Student: The target is an SCP2 domain-containing protein from Rhodobacterales: MFTNLTRTAGPGSKVAAMAPLLDMKLMLSSDTDDVLVTIREGAVTQCTPGPHVMASYDTRLVATTEAWTEYLAAVPRPGYHDIFALLRAGSIRFEGNLLPMMQNLLYIKRLLASLRPEVTA

The starting antibody Fv is: VH: QVQLVQSGAEVKKPGASVKVSCKGSGYTFLLPTMHWVRQAPGQRLEWIGEIFPYDGDAKYNQKFKGRVTLTVDISASTAYMELSSLRSEDTAVYYCARQSVLELGLLVPDIWGQGTLVTVSS VL: DVVMTQSPLSLPVTPGEPASISCRSSQSLVDSKGKTKLNWYLQKPGQSPQLLIYGASNRSSGVPDRFSGSGSGTDFTLKISRVEAEDVGVYYCMQNLQDPQTFGQGTKVEIK

In silico complex, binder last:
């Protein structure tokens, strides 16, 4: 689900250029997956799928596979296109040290949105 | 140690307004929804409304239509409830309460402030 | 508004004995995903409410397993398998299916 981030937000990507000083580890969790996303100087350098044994991360975003699928649709429905709308509705939970994410919100939103399929019409 | 600390007791006359503050600490204030609930003496708890601090969006119990305003000051980690056109029936303990962050879909208050007594008398 | 009705309103108990509190809603509390939006709070004397049970049957963090919730639809029960002195206070059921969230009248549990 999330491993394409090395392609869509890797070194030299437009997303990486938005936060060139950001180093963090972001855990993205669904019903079946825990993917550790390593960010160095704004670029996704590694996506490590689970299972994890005592993995170190800064911030974890937890949602059901259904909620992620709705959010990651090419054109998400209203209420599913913004992780804070999901948060308000209880469809996502934020865990850990949230400061790196909160200081780089636009970057995080663009990072996640980069996984959306392109609209071809 | 998540904590909600409310402003002190208030005595008001009918027709006045009151603004109760609720300062949050020990968590990321802007993310969990903040609820407001009151309890008149000897009565059940009554939900007033909620506010999402991230964008300031509020929902209100229609019973209080036009008389209640919920706001936040994110920089001060403080939520406010203002109730106008006070009546004697508004005499109650007013609580702020943070929405749970422990489980997906759990949209109920779990951490409560100490309460603020508002007395409305002529 | 969803009306929540509790019984009994007063429940004197002997320590070590079981207690049972009923709650009825004026409409089903099951949402479109099959989740039940019924919760139980305890307000101990002089304290703010505390969440005991959510989703009809799930204990909140730190709540002893002598507390259990059951029911679905419109009829719900909170049970305390062995009442302790610290369990005194007023118990409220609450629904969060529809705004406004609404509470029952409360059941005062006290040592007789």
């Amino acid at each position: 689900m999330f491993t394409n981030l090395t392609r869509t937000a890797g070194p030299g990507s437009k997303v990486a250029a938005m936060a060139p000083l950001l180093d963090m580890k972001l855990m993205l969790s669904s019903d079946t997956d825990d993917v550790l996303v390593t960010i160095r100087e704004g670029a996704v350098t590694q996506c490590t799928p689970g299972p994890h044994v005592m993995a170190s991360y800064d911030t974890r975003l937890v949602a059901t596979t259904e909620a992620w699928t709705e959010y990651l649709a090419a054109v998400p429905r209203p209420g599913y296109h913004d992780i804070f709308a999901l948060l308000r509705a209880g469809s996502i939970r934020f865990e850990g040290n949230l400061l790196p994410m909160m200081q780089n919100l636009l970057y995080i939103k663009r990072l996640l949105a980069s996984l959306r399929p392109e609209v071809t019409a | 140690q998540v904590q909600l600390v409310q402003s002190g007791a208030e005595v008001k006359k009918p027709g006045a307004s009151v603004k109760v503050s609720c300062k949050g600490s020990g968590y990321t204030f802007l993310l969990p929804t903040m609820h407001w609930v009151r309890q008149a003496p000897g009565q059940r708890l009554e939900w007033i409304g909620e506010i999402f601090p991230y964008d300031g969006d509020a929902k209100y119990n229609q019973k209080f239509k036009g008389r209640v305003t919920l706001t936040v000051d994110i920089s001060a980690s403080t939520a406010y409830m203002e109730l106008s056109s006070l009546r004697s029936e508004d005499t109650a303990v007013y609580y702020c309460a943070r929405q749970s962050v422990l489980e997906l879909g759990l949209l109920v208050p779990d951490i409560w402030g100490q309460g603020t007594l508002v007395t409305v008398s002529s | 508004d969803v009306v929540m009705t509790q019984s009994p309103l007063s429940l004197p108990v002997t320590p070590g004995e079981p207690a049972s509190i009923s709650c009825r809603s004026s409409q089903s509390l099951v949402d479109s995903k099959g989740k039940t939006k019924l919760n139980w709070y305890l307000q101990k004397p002089g304290q703010s409410p505390q969440l005991l049970i959510y989703g009809a049957s799930n204990r909140s963090s730190g709540v002893p397993d002598r507390f259990s919730g059951s029911g679905s639809g419109t009829d719900f029960t909170l049970k305390i398998s062995r009442v302790e002195a610290e369990d005194v206070g007023v118990y409220y059921c609450m629904q969060n299916l529809q705004d406004p969230q609404t509470f029952g009248q409360g059941t005062k549990v006290e040592i007789k």

All structures and outcomes here are computed predictions, not measurements.

Numbering sequentially along each chain, what does heavy p.Gly105Ala do in CDR-H3?

Tutor: It ranks far worse than the starting design, which remains the parent. Heavy Gly105 forms a backbone-to-backbone hydrogen bond with target Gly90, and the alanine variant cannot be placed reliably. Such a close approach probably leaves no room for a side chain, or needs a backbone shape that favors glycine.

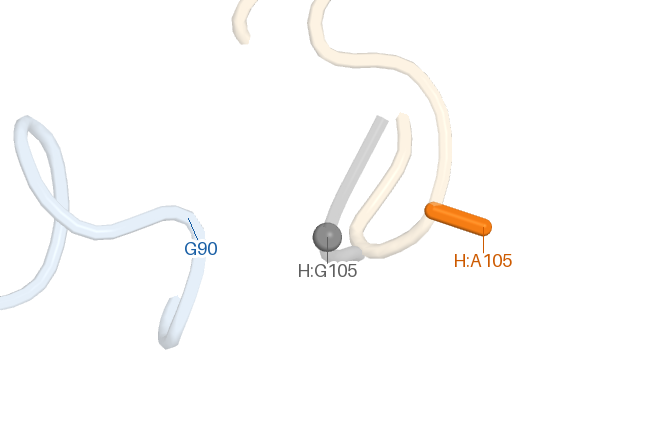
Heavy p.Gly105Ala near target Gly90, with the old residue gray, the new one orange and the target blue. Throughout, dashed lines are the polar contacts of just the one model drawn; the description keeps to bonds found in a majority of the models.

Student: What about heavy p.Leu104Lys, next door?

Tutor: The calculation strongly disfavors it, and the parent stays. Heavy Leu104 nestles against target Ala63, Ser91, Ile92 and Arg93, while lysine yields no dependable binding geometry. Burying a positive charge there is likely costly.

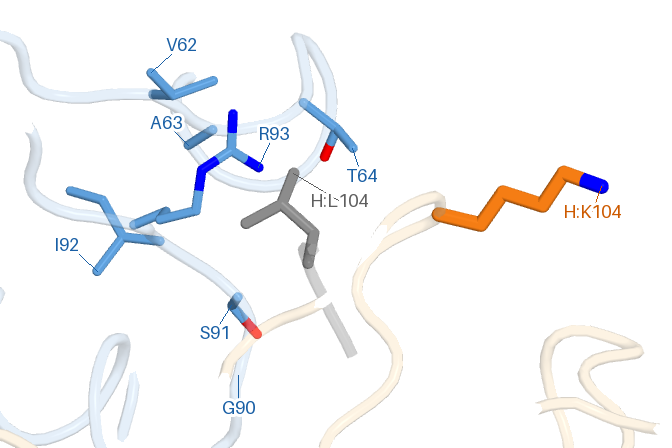
Heavy p.Leu104Lys laid onto the parent's pose, with target Val62, Ala63, Thr64 and Gly90 through Arg93.

Student: How does heavy p.Thr28Val fare in CDR-H1?

Tutor: It ranks about the same and is not kept. Threonine only grazes target Leu98, whereas valine, similar in size but nonpolar, rests against it. That added contact brings no clear benefit in this parent.

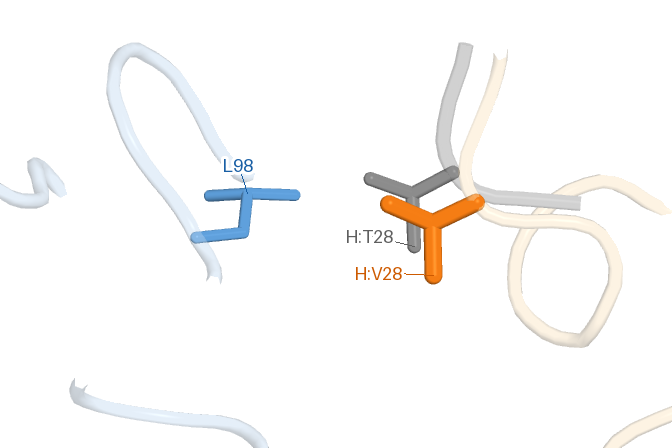
Heavy p.Thr28Val beside target Leu98.

Student: And heavy p.Tyr54Asn, in CDR-H2?

Tutor: This is expected to be a much weaker binder, so tyrosine stays. Tyrosine lies against target Phe84 and Leu105 and hydrogen-bonds to target Lys109. Asparagine keeps only the Phe84 contact, probably lacking the reach for the others. The salt bridge from heavy Glu50 to target Arg88 also disappears.

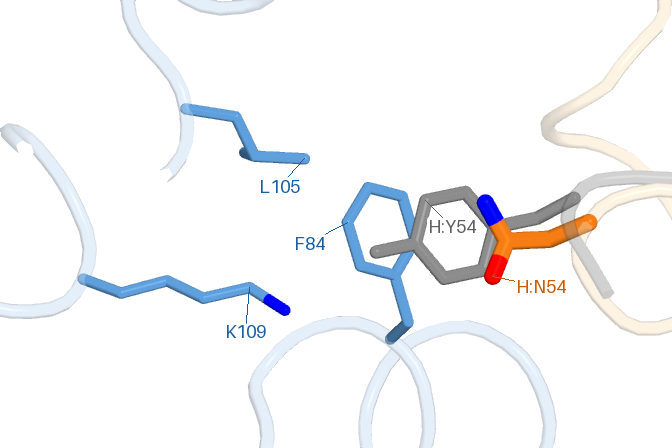
Heavy p.Tyr54Asn with target Phe84, Leu105 and Lys109.

Student: What happens with heavy p.Asp57Tyr in the same loop?

Tutor: It ranks worse and is dropped. A salt bridge with target Arg88 becomes simple packing. Heavy Asp55 picks up a bridge to that arginine, and the like-charged heavy Lys59 is no longer near it, but heavy Glu50 loses its bridge and heavy Leu30 leaves target Met102. Removing negative charge beside the arginine may be the cost.

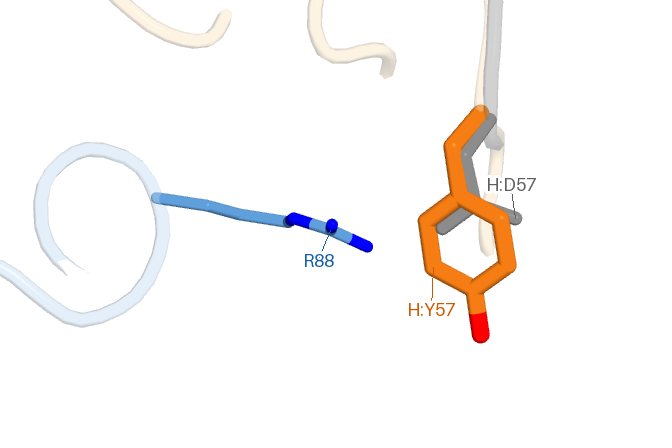
Heavy p.Asp57Tyr beside target Arg88.

Student: What comes of heavy p.Leu31Ile/p.Pro32Tyr in CDR-H1?

Tutor: The pair ranks better and becomes the parent. Heavy Ile31 touches the same hydrophobic patch as leucine, target Phe84, Leu87, Phe94 and Met102, and neither residue at heavy position 32 makes a lasting target contact.

Elsewhere, heavy Val101 gains packing against target Gly90 and Arg93, plus a backbone hydrogen bond to the latter. Heavy Leu30 loses target Met102, and heavy Phe52 loses target Leu87. The loops may settle differently, but neither mutation can be credited alone.

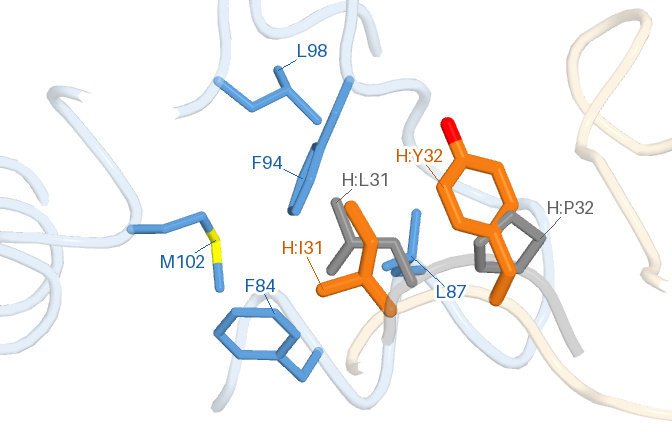
Heavy p.Leu31Ile/p.Pro32Tyr with target Phe84, Leu87, Phe94, Leu98 and Met102.

Student: On that parent, what does heavy p.Leu104Asp do?

Tutor: It ranks far worse, so leucine is retained. Leucine contacts target Val62, Ala63, Ser91, Ile92 and Arg93, while the aspartate variant has no trustworthy placement. With both charges disfavored, this site appears to need a nonpolar side chain, despite the nearby arginine.

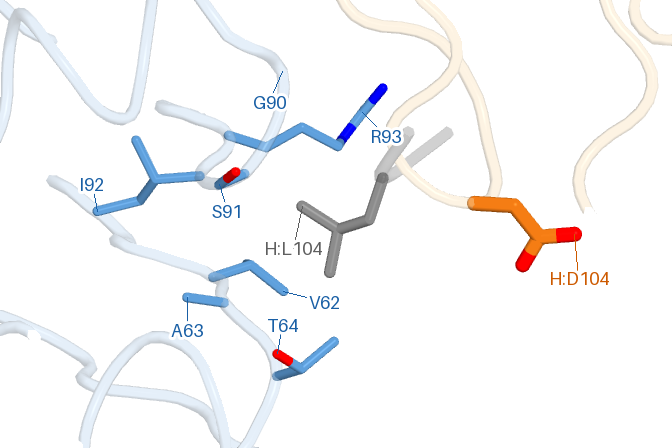
Heavy p.Leu104Asp laid onto the parent's pose, with target Val62, Ala63, Thr64 and Gly90 through Arg93.

Student: How about heavy p.Asp57Glu?

Tutor: It comes out roughly level, and the parent is unchanged. Glutamate preserves the backbone hydrogen bond to target Arg88 but loses aspartate's packing and salt bridge there. Alongside the tyrosine trial, this suggests that nearby negative charge matters more than that particular bridge.

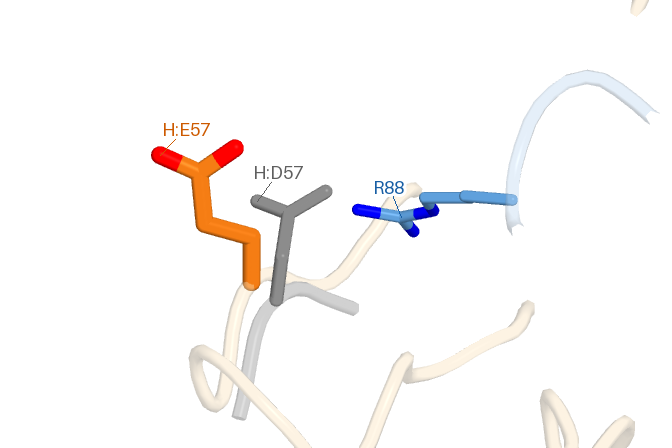
Heavy p.Asp57Glu beside target Arg88.

Student: And heavy p.Ile31Phe?

Tutor: It is favored by the calculation and carried forward. Phenylalanine keeps isoleucine's contacts with target Phe84, Leu87, Phe94 and Met102 and also reaches target Leu98 and Leu105. The larger ring plausibly fills this hydrophobic patch more completely. Heavy Phe52 regains target Leu87, while heavy Leu104 loses target Ser91.

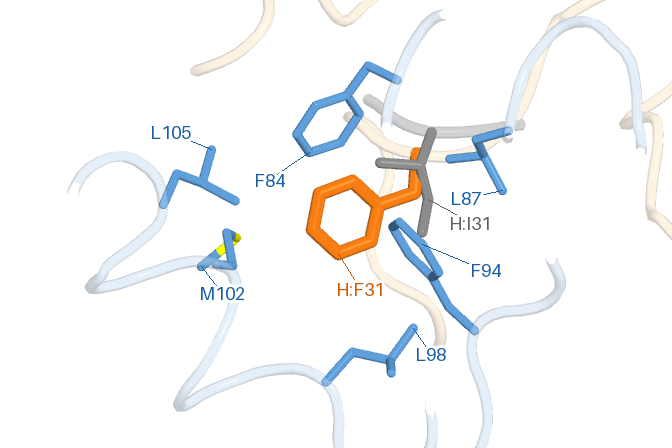
Heavy p.Ile31Phe with target Phe84, Leu87, Phe94, Leu98, Met102 and Leu105.

Student: What does heavy p.Thr33Glu do, also in CDR-H1?

Tutor: It is expected to be a weaker binder and is set aside. Threonine hardly reaches target Arg88, whereas glutamate packs against it and forms a salt bridge. However, heavy Glu50 loses its own bridge, so the two acids may compete.

Heavy Phe31 also trades target Leu87 and Leu105 for Met101, while heavy Tyr32 gains target Leu98 and heavy Tyr54 gains target Leu105. A new salt bridge need not be a net gain.

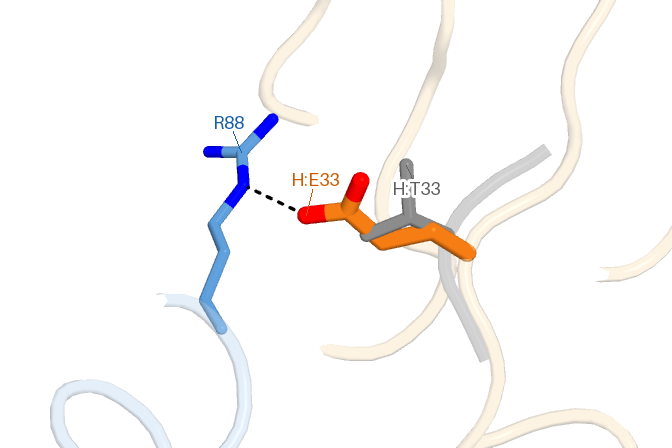
Heavy p.Thr33Glu beside target Arg88.

Student: What about heavy p.Leu102Glu in CDR-H3?

Tutor: It is strongly disfavored, and the parent stands. Leucine makes a backbone hydrogen bond to target Arg93, which glutamate merely brushes despite its opposite charge. Heavy Val101 loses target Gly90, heavy Leu104 loses target Val62, and heavy Asp57 loses its backbone hydrogen bond to target Arg88. Although heavy Phe31 gains target Met101, the charge seems to unsettle the fit of CDR-H3.

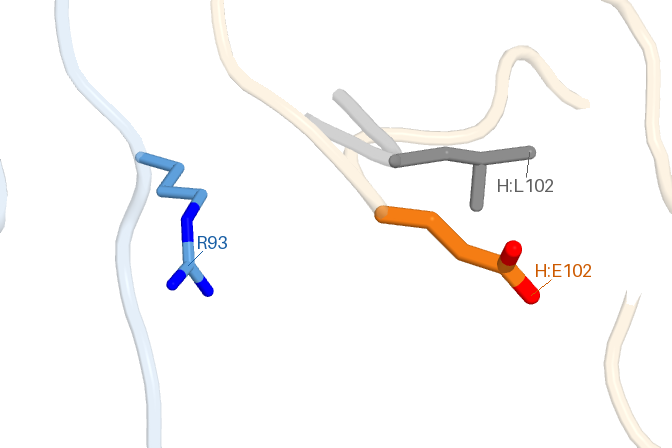
Heavy p.Leu102Glu beside target Arg93.

Student: How does heavy p.Phe52Arg/p.Asp57Lys fare in CDR-H2?

Tutor: It ranks worse and is not adopted. Heavy Phe52 lies against target Phe84, Leu87 and Arg88. Arginine retains only the Arg88 contact, bringing like charges together, and heavy Lys57 keeps none of aspartate's hold on that residue.

Heavy Glu50 also loses its salt bridge and heavy Tyr54 its hydrogen bond, while nearby hydrophobic contacts reshuffle. Repulsion from target Arg88 is a reasonable explanation, though the trial does not separate the mutations.

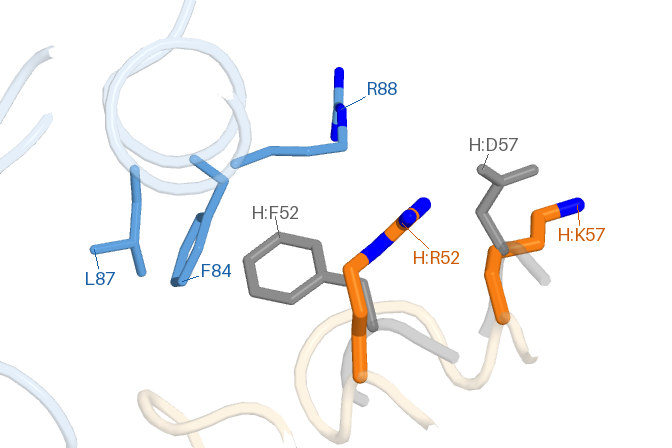
Heavy p.Phe52Arg/p.Asp57Lys with target Phe84, Leu87 and Arg88.

Student: What does heavy p.Thr28Val do on the current parent?

Tutor: Here it is expected to be a stronger binder, and it becomes the parent. Threonine now contacts target Met102, and valine keeps that while adding target Leu98. The intervening mutations at heavy positions 31 and 32 may position the loop so that a previously neutral change pays off.

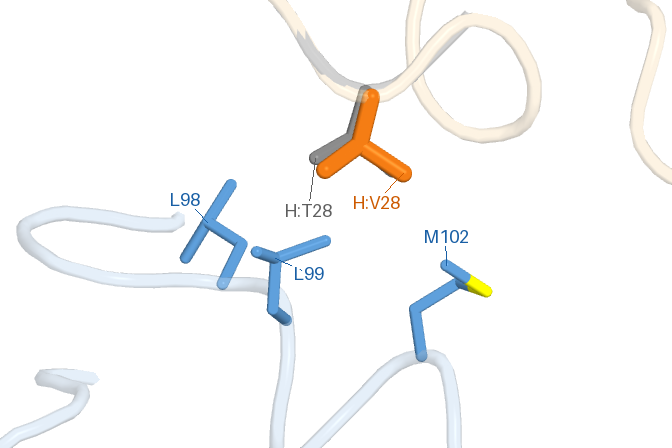
Heavy p.Thr28Val with target Leu98, Leu99 and Met102.

Student: And heavy p.Phe31Trp/p.Tyr54Gln?

Tutor: The calculation strongly disfavors the pair, so neither is kept. Tryptophan covers much the same patch as phenylalanine, gaining target Leu87 and Met101 but losing Leu105. Glutamine touches target Phe84 but lacks tyrosine's hydrogen bond to target Lys109. That echoes the asparagine trial and casts suspicion on losing heavy Tyr54, although tryptophan may contribute.

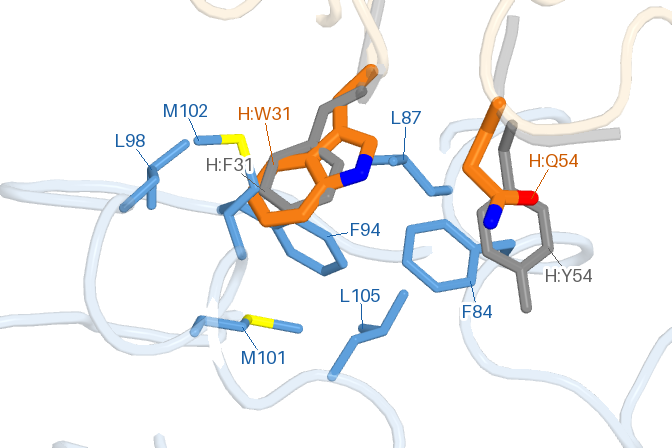
Heavy p.Phe31Trp/p.Tyr54Gln with target Phe84, Leu87, Phe94, Leu98, Met101, Met102 and Leu105.

Student: What happens with heavy p.Leu102Ile/p.Gly105Ile?

Tutor: It ranks far worse and is discarded. In the parent, heavy Leu102 only skims target Arg93, and heavy Gly105 hydrogen-bonds to the backbone of target Gly90. The variant has no reliable pose from which to read contacts. Losing glycine could suffice, given the alanine trial, but the effect of heavy Ile102 alone is unknown.

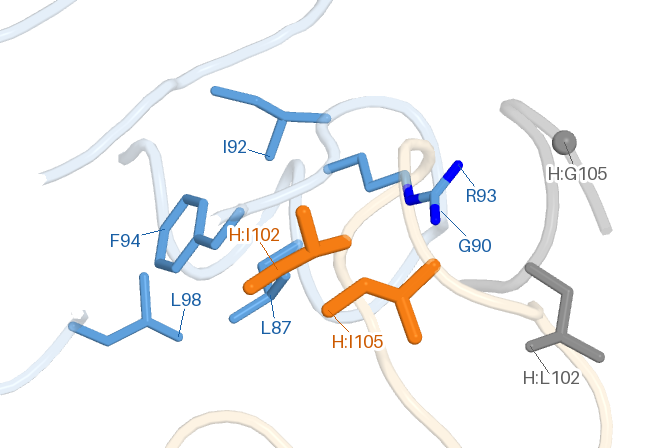
Heavy p.Leu102Ile/p.Gly105Ile laid onto the parent's pose, with target Leu87, Gly90, Ile92, Arg93, Phe94 and Leu98.

Student: Which design ranks best overall?

Tutor: The one carrying heavy p.Thr28Val/p.Leu31Phe/p.Pro32Tyr, which ranks far better than the start and has a confidently predicted interface. Its sequence is: VH: QVQLVQSGAEVKKPGASVKVSCKGSGYVFLFYTMHWVRQAPGQRLEWIGEIFPYDGDAKYNQKFKGRVTLTVDISASTAYMELSSLRSEDTAVYYCARQSVLELGLLVPDIWGQGTLVTVSS VL: DVVMTQSPLSLPVTPGEPASISCRSSQSLVDSKGKTKLNWYLQKPGQSPQLLIYGASNRSSGVPDRFSGSGSGTDFTLKISRVEAEDVGVYYCMQNLQDPQTFGQGTKVEIK

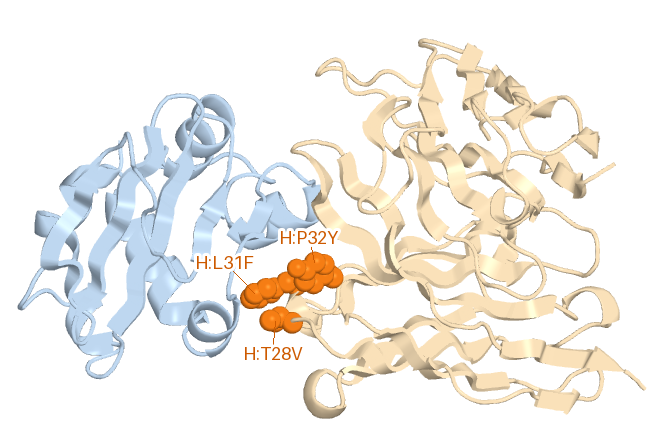
The whole final complex, with the target pale blue, the binder pale orange and side chains that differ from the start as orange spheres.

Student: So what does this target want from a binder?

Tutor: The predictions favor nonpolar coverage of target Phe84, Phe94, Leu98, Met102 and Leu105, with phenylalanine at heavy position 31 and, in that setting, valine at 28. Heavy Tyr32 accompanies them, but its own contribution is unresolved.

Around target Arg88, they favor the acids heavy Glu50 and Asp57, with glutamate tolerated at 57, and the aromatic heavy Phe52. Nearby, heavy Tyr54 supplies both a ring against target Phe84 and a hydrogen bond to target Lys109.

In CDR-H3, they favor leucine at heavy positions 102 and 104, and glycine at 105 against the backbone of target Gly90. Heavy Val101 and Leu107 add packing, and light Lys33 forms a salt bridge with target Glu66, though no trial varies these residues.

The predictions argue against a side chain at heavy position 105, a charge at 104, an acid at 102 or a smaller amide at 54. Near target Arg88, they disfavor added positive charge, tyrosine at heavy position 57 and an extra acid at 33.